The target was an N-acetyltransferase domain-containing protein.

Target sequence: MEIKLYEKQYFDQLCVVMDMARMQELKSENLEPVFVALKEAPYLEYFLSCKIYVAIKKGRLVGFIGFKPGKIEFIYIDPNEQNKGIATKLMEKVITELQRPIRLEVFTNNEQAKALYEKFGFQTIETIIENWSDEYPVKFSQDTMELR

Starting nanobody, numbered sequentially rather than by an antibody scheme: DVQLVESGGGLVQPGGSLRLSCAASGFTSSIFTMGWFRQAPGKEREFIGAIRTSSGRTYYAISERGRFTISRDNSKNTLYLQMNSLRPEDTAVYYCAAITWPILEGDDEEAYNYWGQGTLVTVSS

Backbone model:
Amino acid sequence: MEIKLYEKQYFDQLCVVMDMARMQELKSENLEPVFVALKEAPYLEYFLSCKIYVAIKKGRLVGFIGFKPGKIEFIYIDPNEQNKGIATKLMEKVITELQRPIRLEVFTNNEQAKALYEKFGFQTIETIIENWSDEYPVKFSQDTMELR
Amino acid sequence: DVQLVESGGGLVQPGGSLRLSCAASGFTSSIFTMGWFRQAPGKEREFIGAIRTSSGRTYYAISERGRFTISRDNSKNTLYLQMNSLRPEDTAVYYCAAITWPILEGDDEEAYNYWGQGTLVTVSS
Repeated sequence: MEIKLYEKQYFDQLCVVMDMARMQELKSENLEPVFVALKEAPYLEYFLSCKIYVAIKKGRLVGFIGFKPGKIEFIYIDPNEQNKGIATKLMEKVITELQRPIRLEVFTNNEQAKALYEKFGFQTIETIIENWSDEYPVKFSQDTMELR
Repeated sequence: DVQLVESGGGLVQPGGSLRLSCAASGFTSSIFTMGWFRQAPGKEREFIGAIRTSSGRTYYAISERGRFTISRDNSKNTLYLQMNSLRPEDTAVYYCAAITWPILEGDDEEAYNYWGQGTLVTVSS
């Protein structure tokens, strides 16, 4: 397995992994109706403005991590490749590169992701409970975690 | 068709007050965050503060806290920036901006996908 910088040739594969993993994440929060495919998302330009590392296994993209100074913005693993240490290796790559403090956001009830972040030393510093939007007034809970 | 239009800029004496307005129209997506930025001549654009539309929670850059207040009207179409105790260094073009996707912190200008044209505020004797 190889970890390398994102290149435009990976865009379609990245979208496939993002959409599958994002749907899995939203489903676990009962937020399926807010799903938007990455290619159609209002945050696509922001997403692509991040520095992105991709994990490649036998020529196939199996995960990726995106970040900005002081922030990890997203990390997603192909649902069929989870629990194989891919997220750990992506996190190791980024944490050695970023200056402290490093922050990230995670759904409060995503215990698996939080356990990974806690293993790296992240601690919850804030929890927010809000409606998703005026058009979809369903409450969700999100933690900000920080590694100092 | 999507527009953010600032108004209320002008000349004001030091120690004075000014209220800026930002009218939002034409949005087909939900607005999650509205924010104010400013750019003084020869300087980088800087974050002033933002409001989350779902909760009304406001947050401010530390340097502007206490003099500036962000609010929005009951129709949720108009964002306001109340500026008090104005100083010559507050002279800048003030921009309204919006984020149409859910983000907790709105101090990163790259997250804003809609911007107004700006309104000039001059603080001078």

Binding was never measured, and all structures and outcomes described here are computed predictions.

Computationally, the binder carrying L104F bound comparably to the starting design, which remained the reference. In CDR3, L104 had rested against the target strand residues E105 and Q142. Phenylalanine kept both contacts and reached target I128, but the binder's own E105 lost its salt bridge to target R103. The site appeared to have room for a larger hydrophobic side chain without rewarding it.

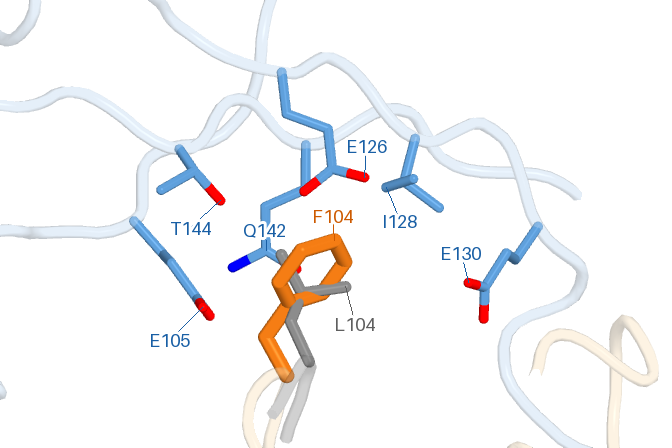
L104F beside target E105, I128 and Q142, with the old side chain in gray, the new one in orange and target residues in blue. Dashes in these pictures mark polar contacts in a single prediction; the discussion ignores those that don't recur across predictions.

Applied to the reference, R52W was predicted to be binding-neutral and was not kept. In CDR2, R52 had formed a salt bridge with target E130, whereas tryptophan only lay against that residue. Binder R57 also lost its salt bridge to target E126. New contacts, including one between binder F32 and target F140, may have offset the lost charge pairs.

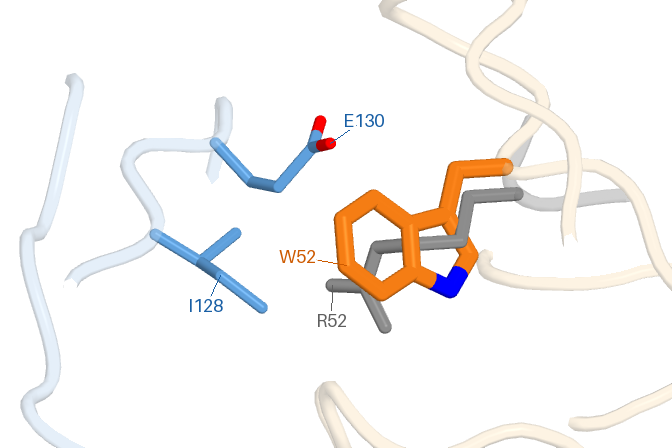
R52W with target I128 and E130.

Engineered into the reference, W101M greatly loosened predicted binding and was discarded. The CDR3 tryptophan had lain against P42 and Y43 in a target loop and Y46 in a target helix. Proline and tyrosine rings make good partners for a broad aromatic face, which methionine lacks. That explanation remained an inference, because the candidate could not be placed reliably on the target.

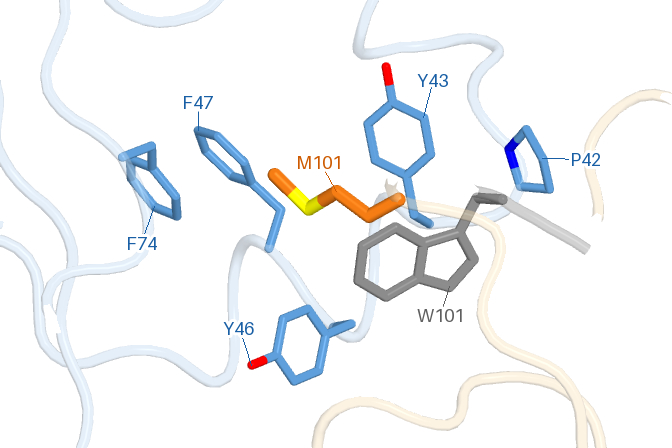
W101M with target P42, Y43, Y46, F47 and F74.

Against the target, the D108E candidate was predicted to perform on par with the reference, which stayed unchanged. In CDR3, D108 had hydrogen-bonded to target Y46. The longer glutamate lay against Y46 and formed salt bridges with target K68 and K71. Binder E110 meanwhile lost its own bridge to K68, so the edit may have largely redistributed charge pairing among neighboring acids.

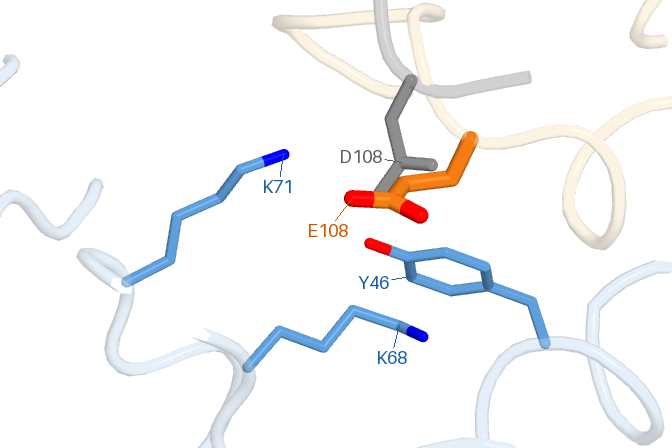
D108E with target Y46, K68 and K71.

In the computed comparison, the binder carrying L104G bound far less favorably than the reference and was dropped. Glycine removed the side chain that had covered target E105 and Q142, and no dependable binding geometry emerged. Since phenylalanine had been tolerated, the position probably needed a side chain of some size, either to fill space against the strands or to limit the flexibility of CDR3.

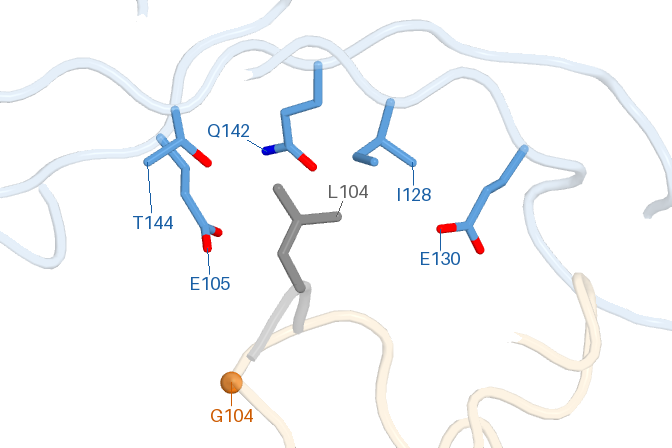
L104G laid onto the earlier design's pose, with target E105, I128 and Q142.

Applied to the reference, W101V strongly disfavored predicted binding and was not kept. Short, branched valine replaced the ring that had met target P42, Y43 and Y46, and the complex could not be modelled with confidence. Together with W101M, this suggested that hydrophobicity alone was insufficient there.

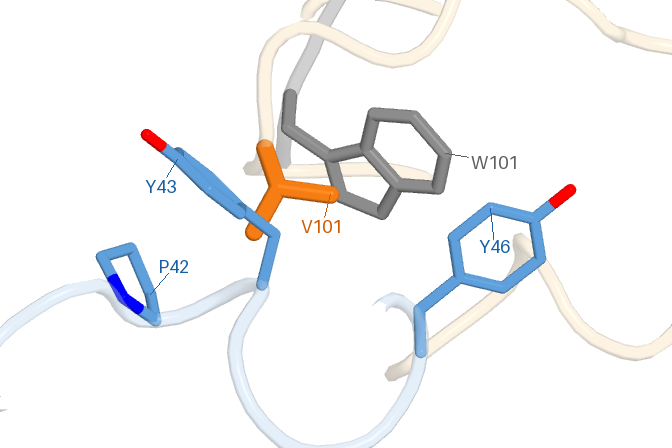
W101V with target P42, Y43 and Y46.

Engineered into the reference, L104R tightened predicted binding, and this candidate became the new reference. Where leucine had offered only nonpolar contact, arginine lay along target E105 and I128, formed salt bridges with target E105 and E126, and hydrogen-bonded to target T144. A long side chain with a positive tip apparently suited this acidic strand surface, enough to outweigh the hydrogen bonds lost by binder S30 and S54.

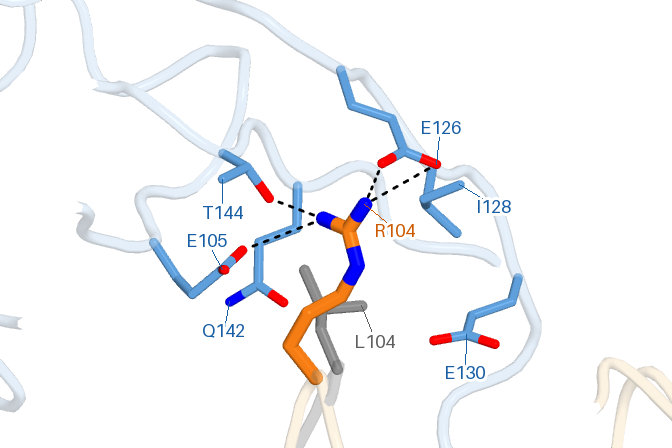
L104R with target E105, E126, I128 and T144.

Against the target, the R52H+R57L+P102L candidate was predicted to perform worse than the reference and was set aside. The two CDR2 arginines had formed salt bridges with target E130 and E126, and neither replacement held a stable contact. In CDR3, L102 kept proline's contact with target W132 and added F140, while binder R104 shifted from target E126 and T144 to E130. Lost charge pairing was a plausible cause, although the edits were not separated.

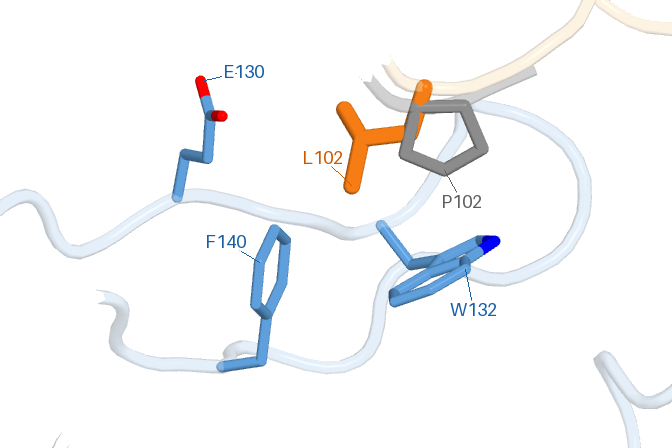
P102L with target E130, W132 and F140.

Computationally, the binder carrying A111L bound unfavorably compared with the reference, so alanine was retained. Both side chains at this CDR3 position touched target Y46, and no contact was lost. The contacts did not explain the decline, though the extra bulk may have fitted poorly beside the helix.

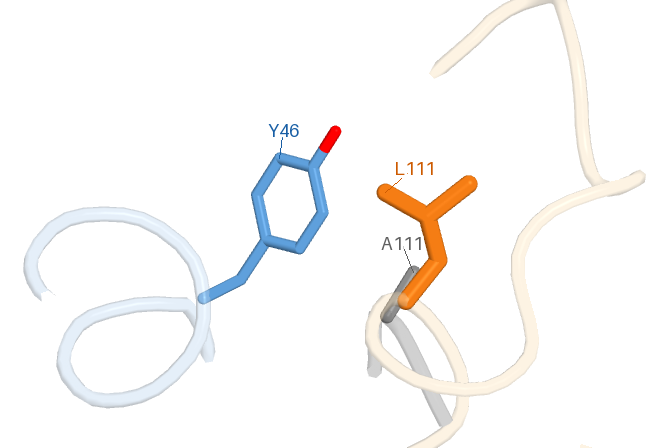
A111L with target Y46.

Applied to the reference, P102Y was predicted to favor binding, and it was carried forward with L104R. Proline had touched only target W132. Tyrosine lay against target W132, F140 and Q142 and hydrogen-bonded to E130 and Q142, while binder R52 gained a hydrogen bond to the backbone of target N131. A ring tipped with a hydroxyl seemed well matched to this mixed aromatic and polar patch, despite the loss of the salt bridge from binder R57 to target E126.

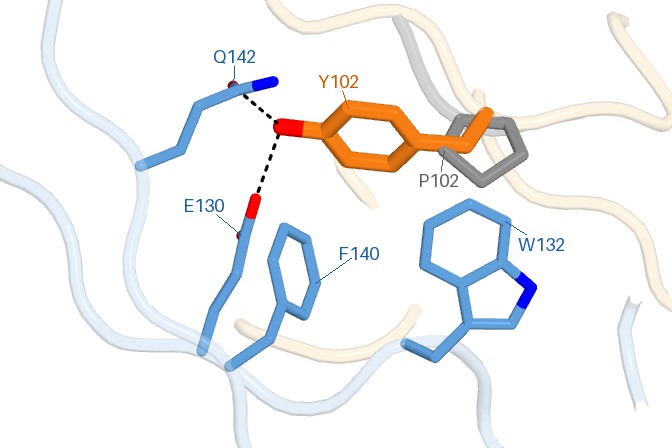
P102Y with target E130, W132, F140 and Q142.

Engineered into the new reference, F32I+D108W+N113L sharply loosened modelled binding and was rejected. In CDR1, I32 kept phenylalanine's contact with target S133 but not with W132. W108 touched target Y46, K68 and P69 but gave up the salt bridge that D108 made with K68 in this reference. In CDR3, L113 settled against target P42, which asparagine had only grazed, and framework K76 lost its bridge to target D134. The added nonpolar contact apparently failed to offset the losses, but no single edit could be blamed.

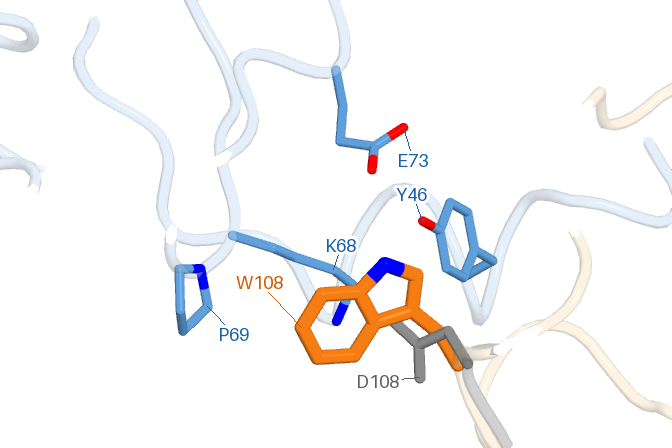
D108W with target Y46, K68, P69 and E73.

Against the target, the W101F+Y102R+R104F candidate performed worse than the reference in the prediction and was not adopted. F101 preserved the contacts with target P42, Y43 and Y46. R102 stayed against target W132 and F140 and formed a salt bridge with E130, but lacked tyrosine's hydrogen bond to Q142. F104 lost arginine's bridge to target E126 and its hydrogen bonds to Q142 and T144. A positive charge at 102 seemed not to replace the one at 104, though the combined edits left this uncertain.

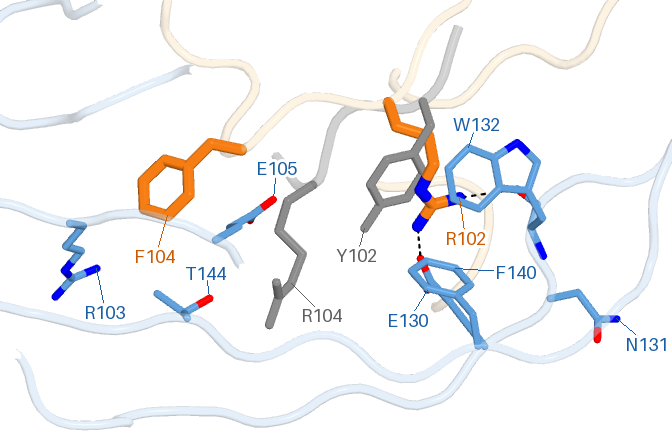
Y102R and R104F with target E105, E130, W132, F140 and T144.

Computationally, the binder carrying R104F alone also bound less favorably than the reference, and arginine stayed. Phenylalanine still touched target E105 and I128 but could not reproduce the polar bonds to E126, Q142 and T144. Binder R52 also lost its hydrogen bonds to the target backbone, and R57 a salt bridge to target E130. This supported the inference that arginine's advantage came from its charged tip more than its size.

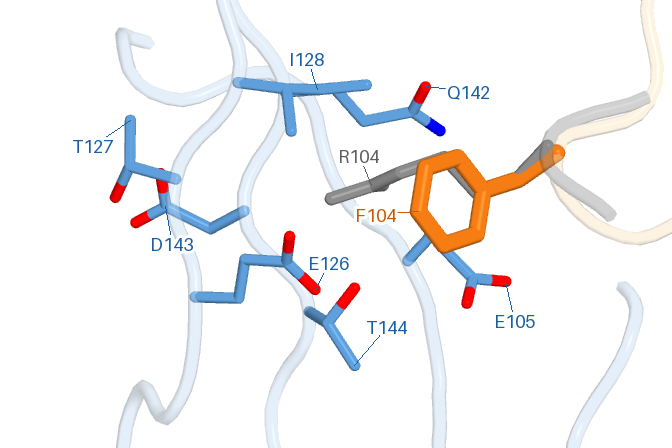
R104F with target E105, E126, I128, Q142 and T144.

Applied to the reference, R52Y+T100R+N113S strongly disfavored predicted binding and was discarded. R52 had paired with target E130 and hydrogen-bonded to the backbone of N131 and W132, whereas T100 and N113 in CDR3 had only brushed target P42. The candidate had no reliable placement, so its contacts could not be read. Losing R52 or crowding CDR3 with arginine may have contributed, although the earlier tolerance of R52W cautioned against blaming position 52 alone.

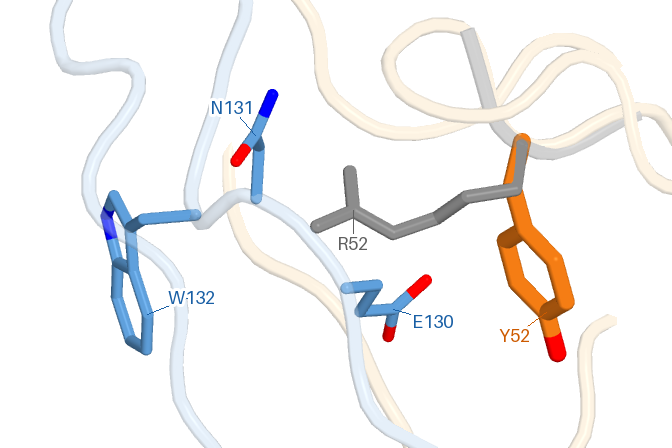
R52Y laid onto the earlier design's pose, with target E130, N131 and W132.

Engineered into the reference, S30K was predicted to preserve binding and was not carried forward. The CDR1 serine had hydrogen-bonded to E135 in a target loop. Lysine scarcely met that glutamate and formed no salt bridge despite its complementary charge, which suggested that this contact contributed little.

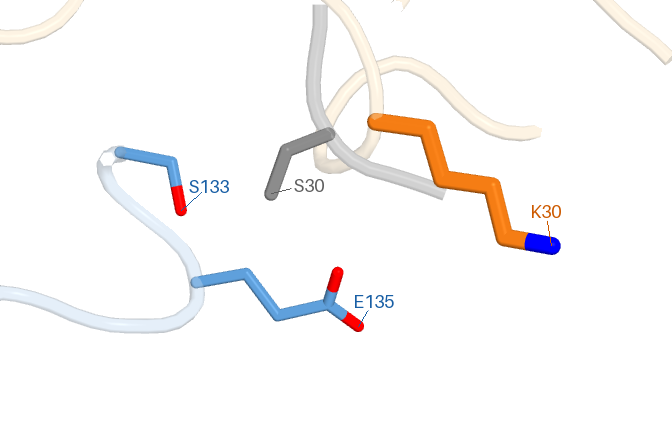
S30K with target S133 and E135.

Against the target, the F32M+S55G+W101Y candidate was predicted to perform better than the reference and replaced it. M32 kept the contact with target S133 but not W132, and G55 in CDR2 gave up serine's marginal contact with target E130. Y101 held an aromatic ring against target P42 and Y43 but no longer reached Y46. Binder S54 gained a hydrogen bond to target D134 as binder K76 lost its salt bridge there, and binder E105 came near the like-charged target E105. These contacts did not readily explain the gain, and no edit could be credited individually.

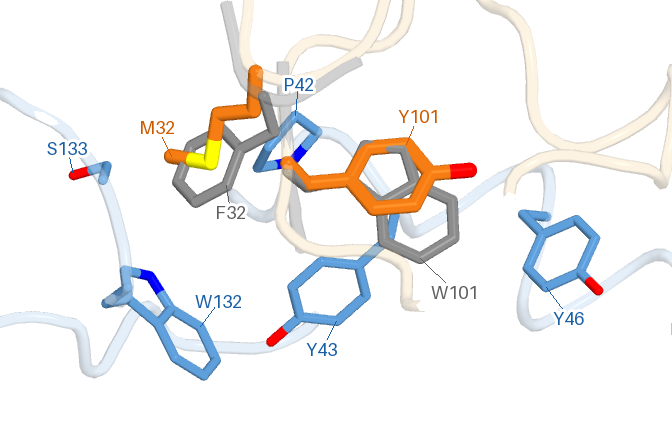
W101Y and F32M with target P42, Y43, Y46, W132 and S133.

Computationally, the binder carrying S54Y bound unfavorably compared with that reference and was not kept. The CDR2 serine had sat against target S133 and D134 and hydrogen-bonded to D134. Tyrosine extended the contact to target N131 but lost the hydrogen bond, suggesting that a small polar side chain suited this loop better than a bulky ring.

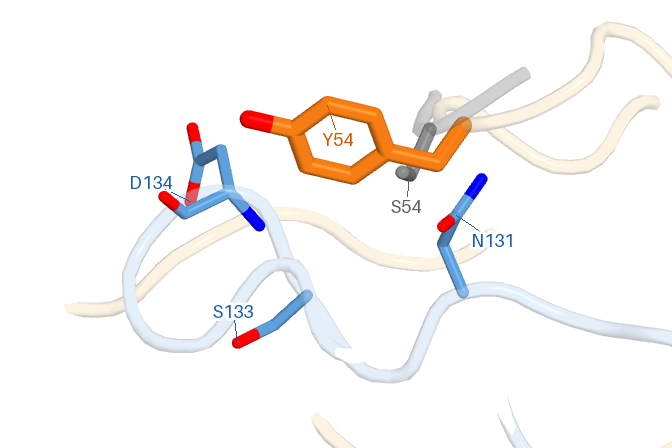
S54Y with target N131, S133 and D134.

The best design overall carried F32M+S55G+W101Y+P102Y+L104R. It was predicted to bind far better than the starting nanobody, and its interface was modelled with confidence.

Final sequence: DVQLVESGGGLVQPGGSLRLSCAASGFTSSIMTMGWFRQAPGKEREFIGAIRTSGGRTYYAISERGRFTISRDNSKNTLYLQMNSLRPEDTAVYYCAAITYYIREGDDEEAYNYWGQGTLVTVSS

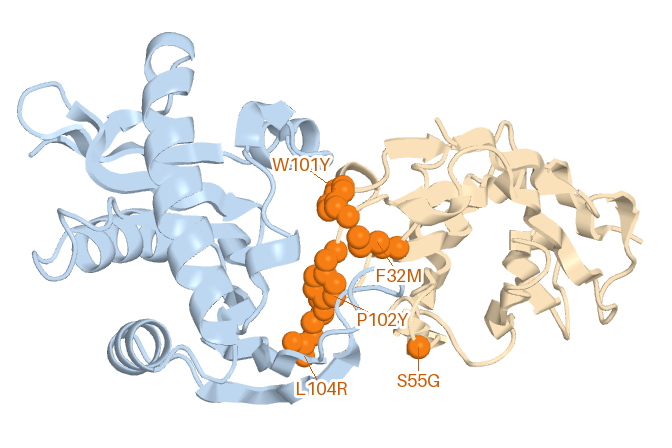
The whole final complex, with the target in pale blue, the binder in pale orange and the side chains that differ from the start as orange spheres.

The predictions favored an interface carried mainly by CDR3. Position 101 called for an aromatic ring against target P42 and Y43, position 102 for a tyrosine joining target W132 and F140 to polar E130 and Q142, and position 104 for an arginine reaching target E126, Q142 and T144. In support, the favored design kept binder R52 and R57 at target E130, a small hydrogen-bonding S54 at target D134, acidic D108 and E110 at target K68, and a compact A111 at target Y46. The predictions argued against methionine or valine at 101, glycine or an uncharged replacement for arginine at 104, and extra bulk at 54 or 111. Less certainly, because the evidence came from combined edits, they also argued against trading several salt bridges for nonpolar contact.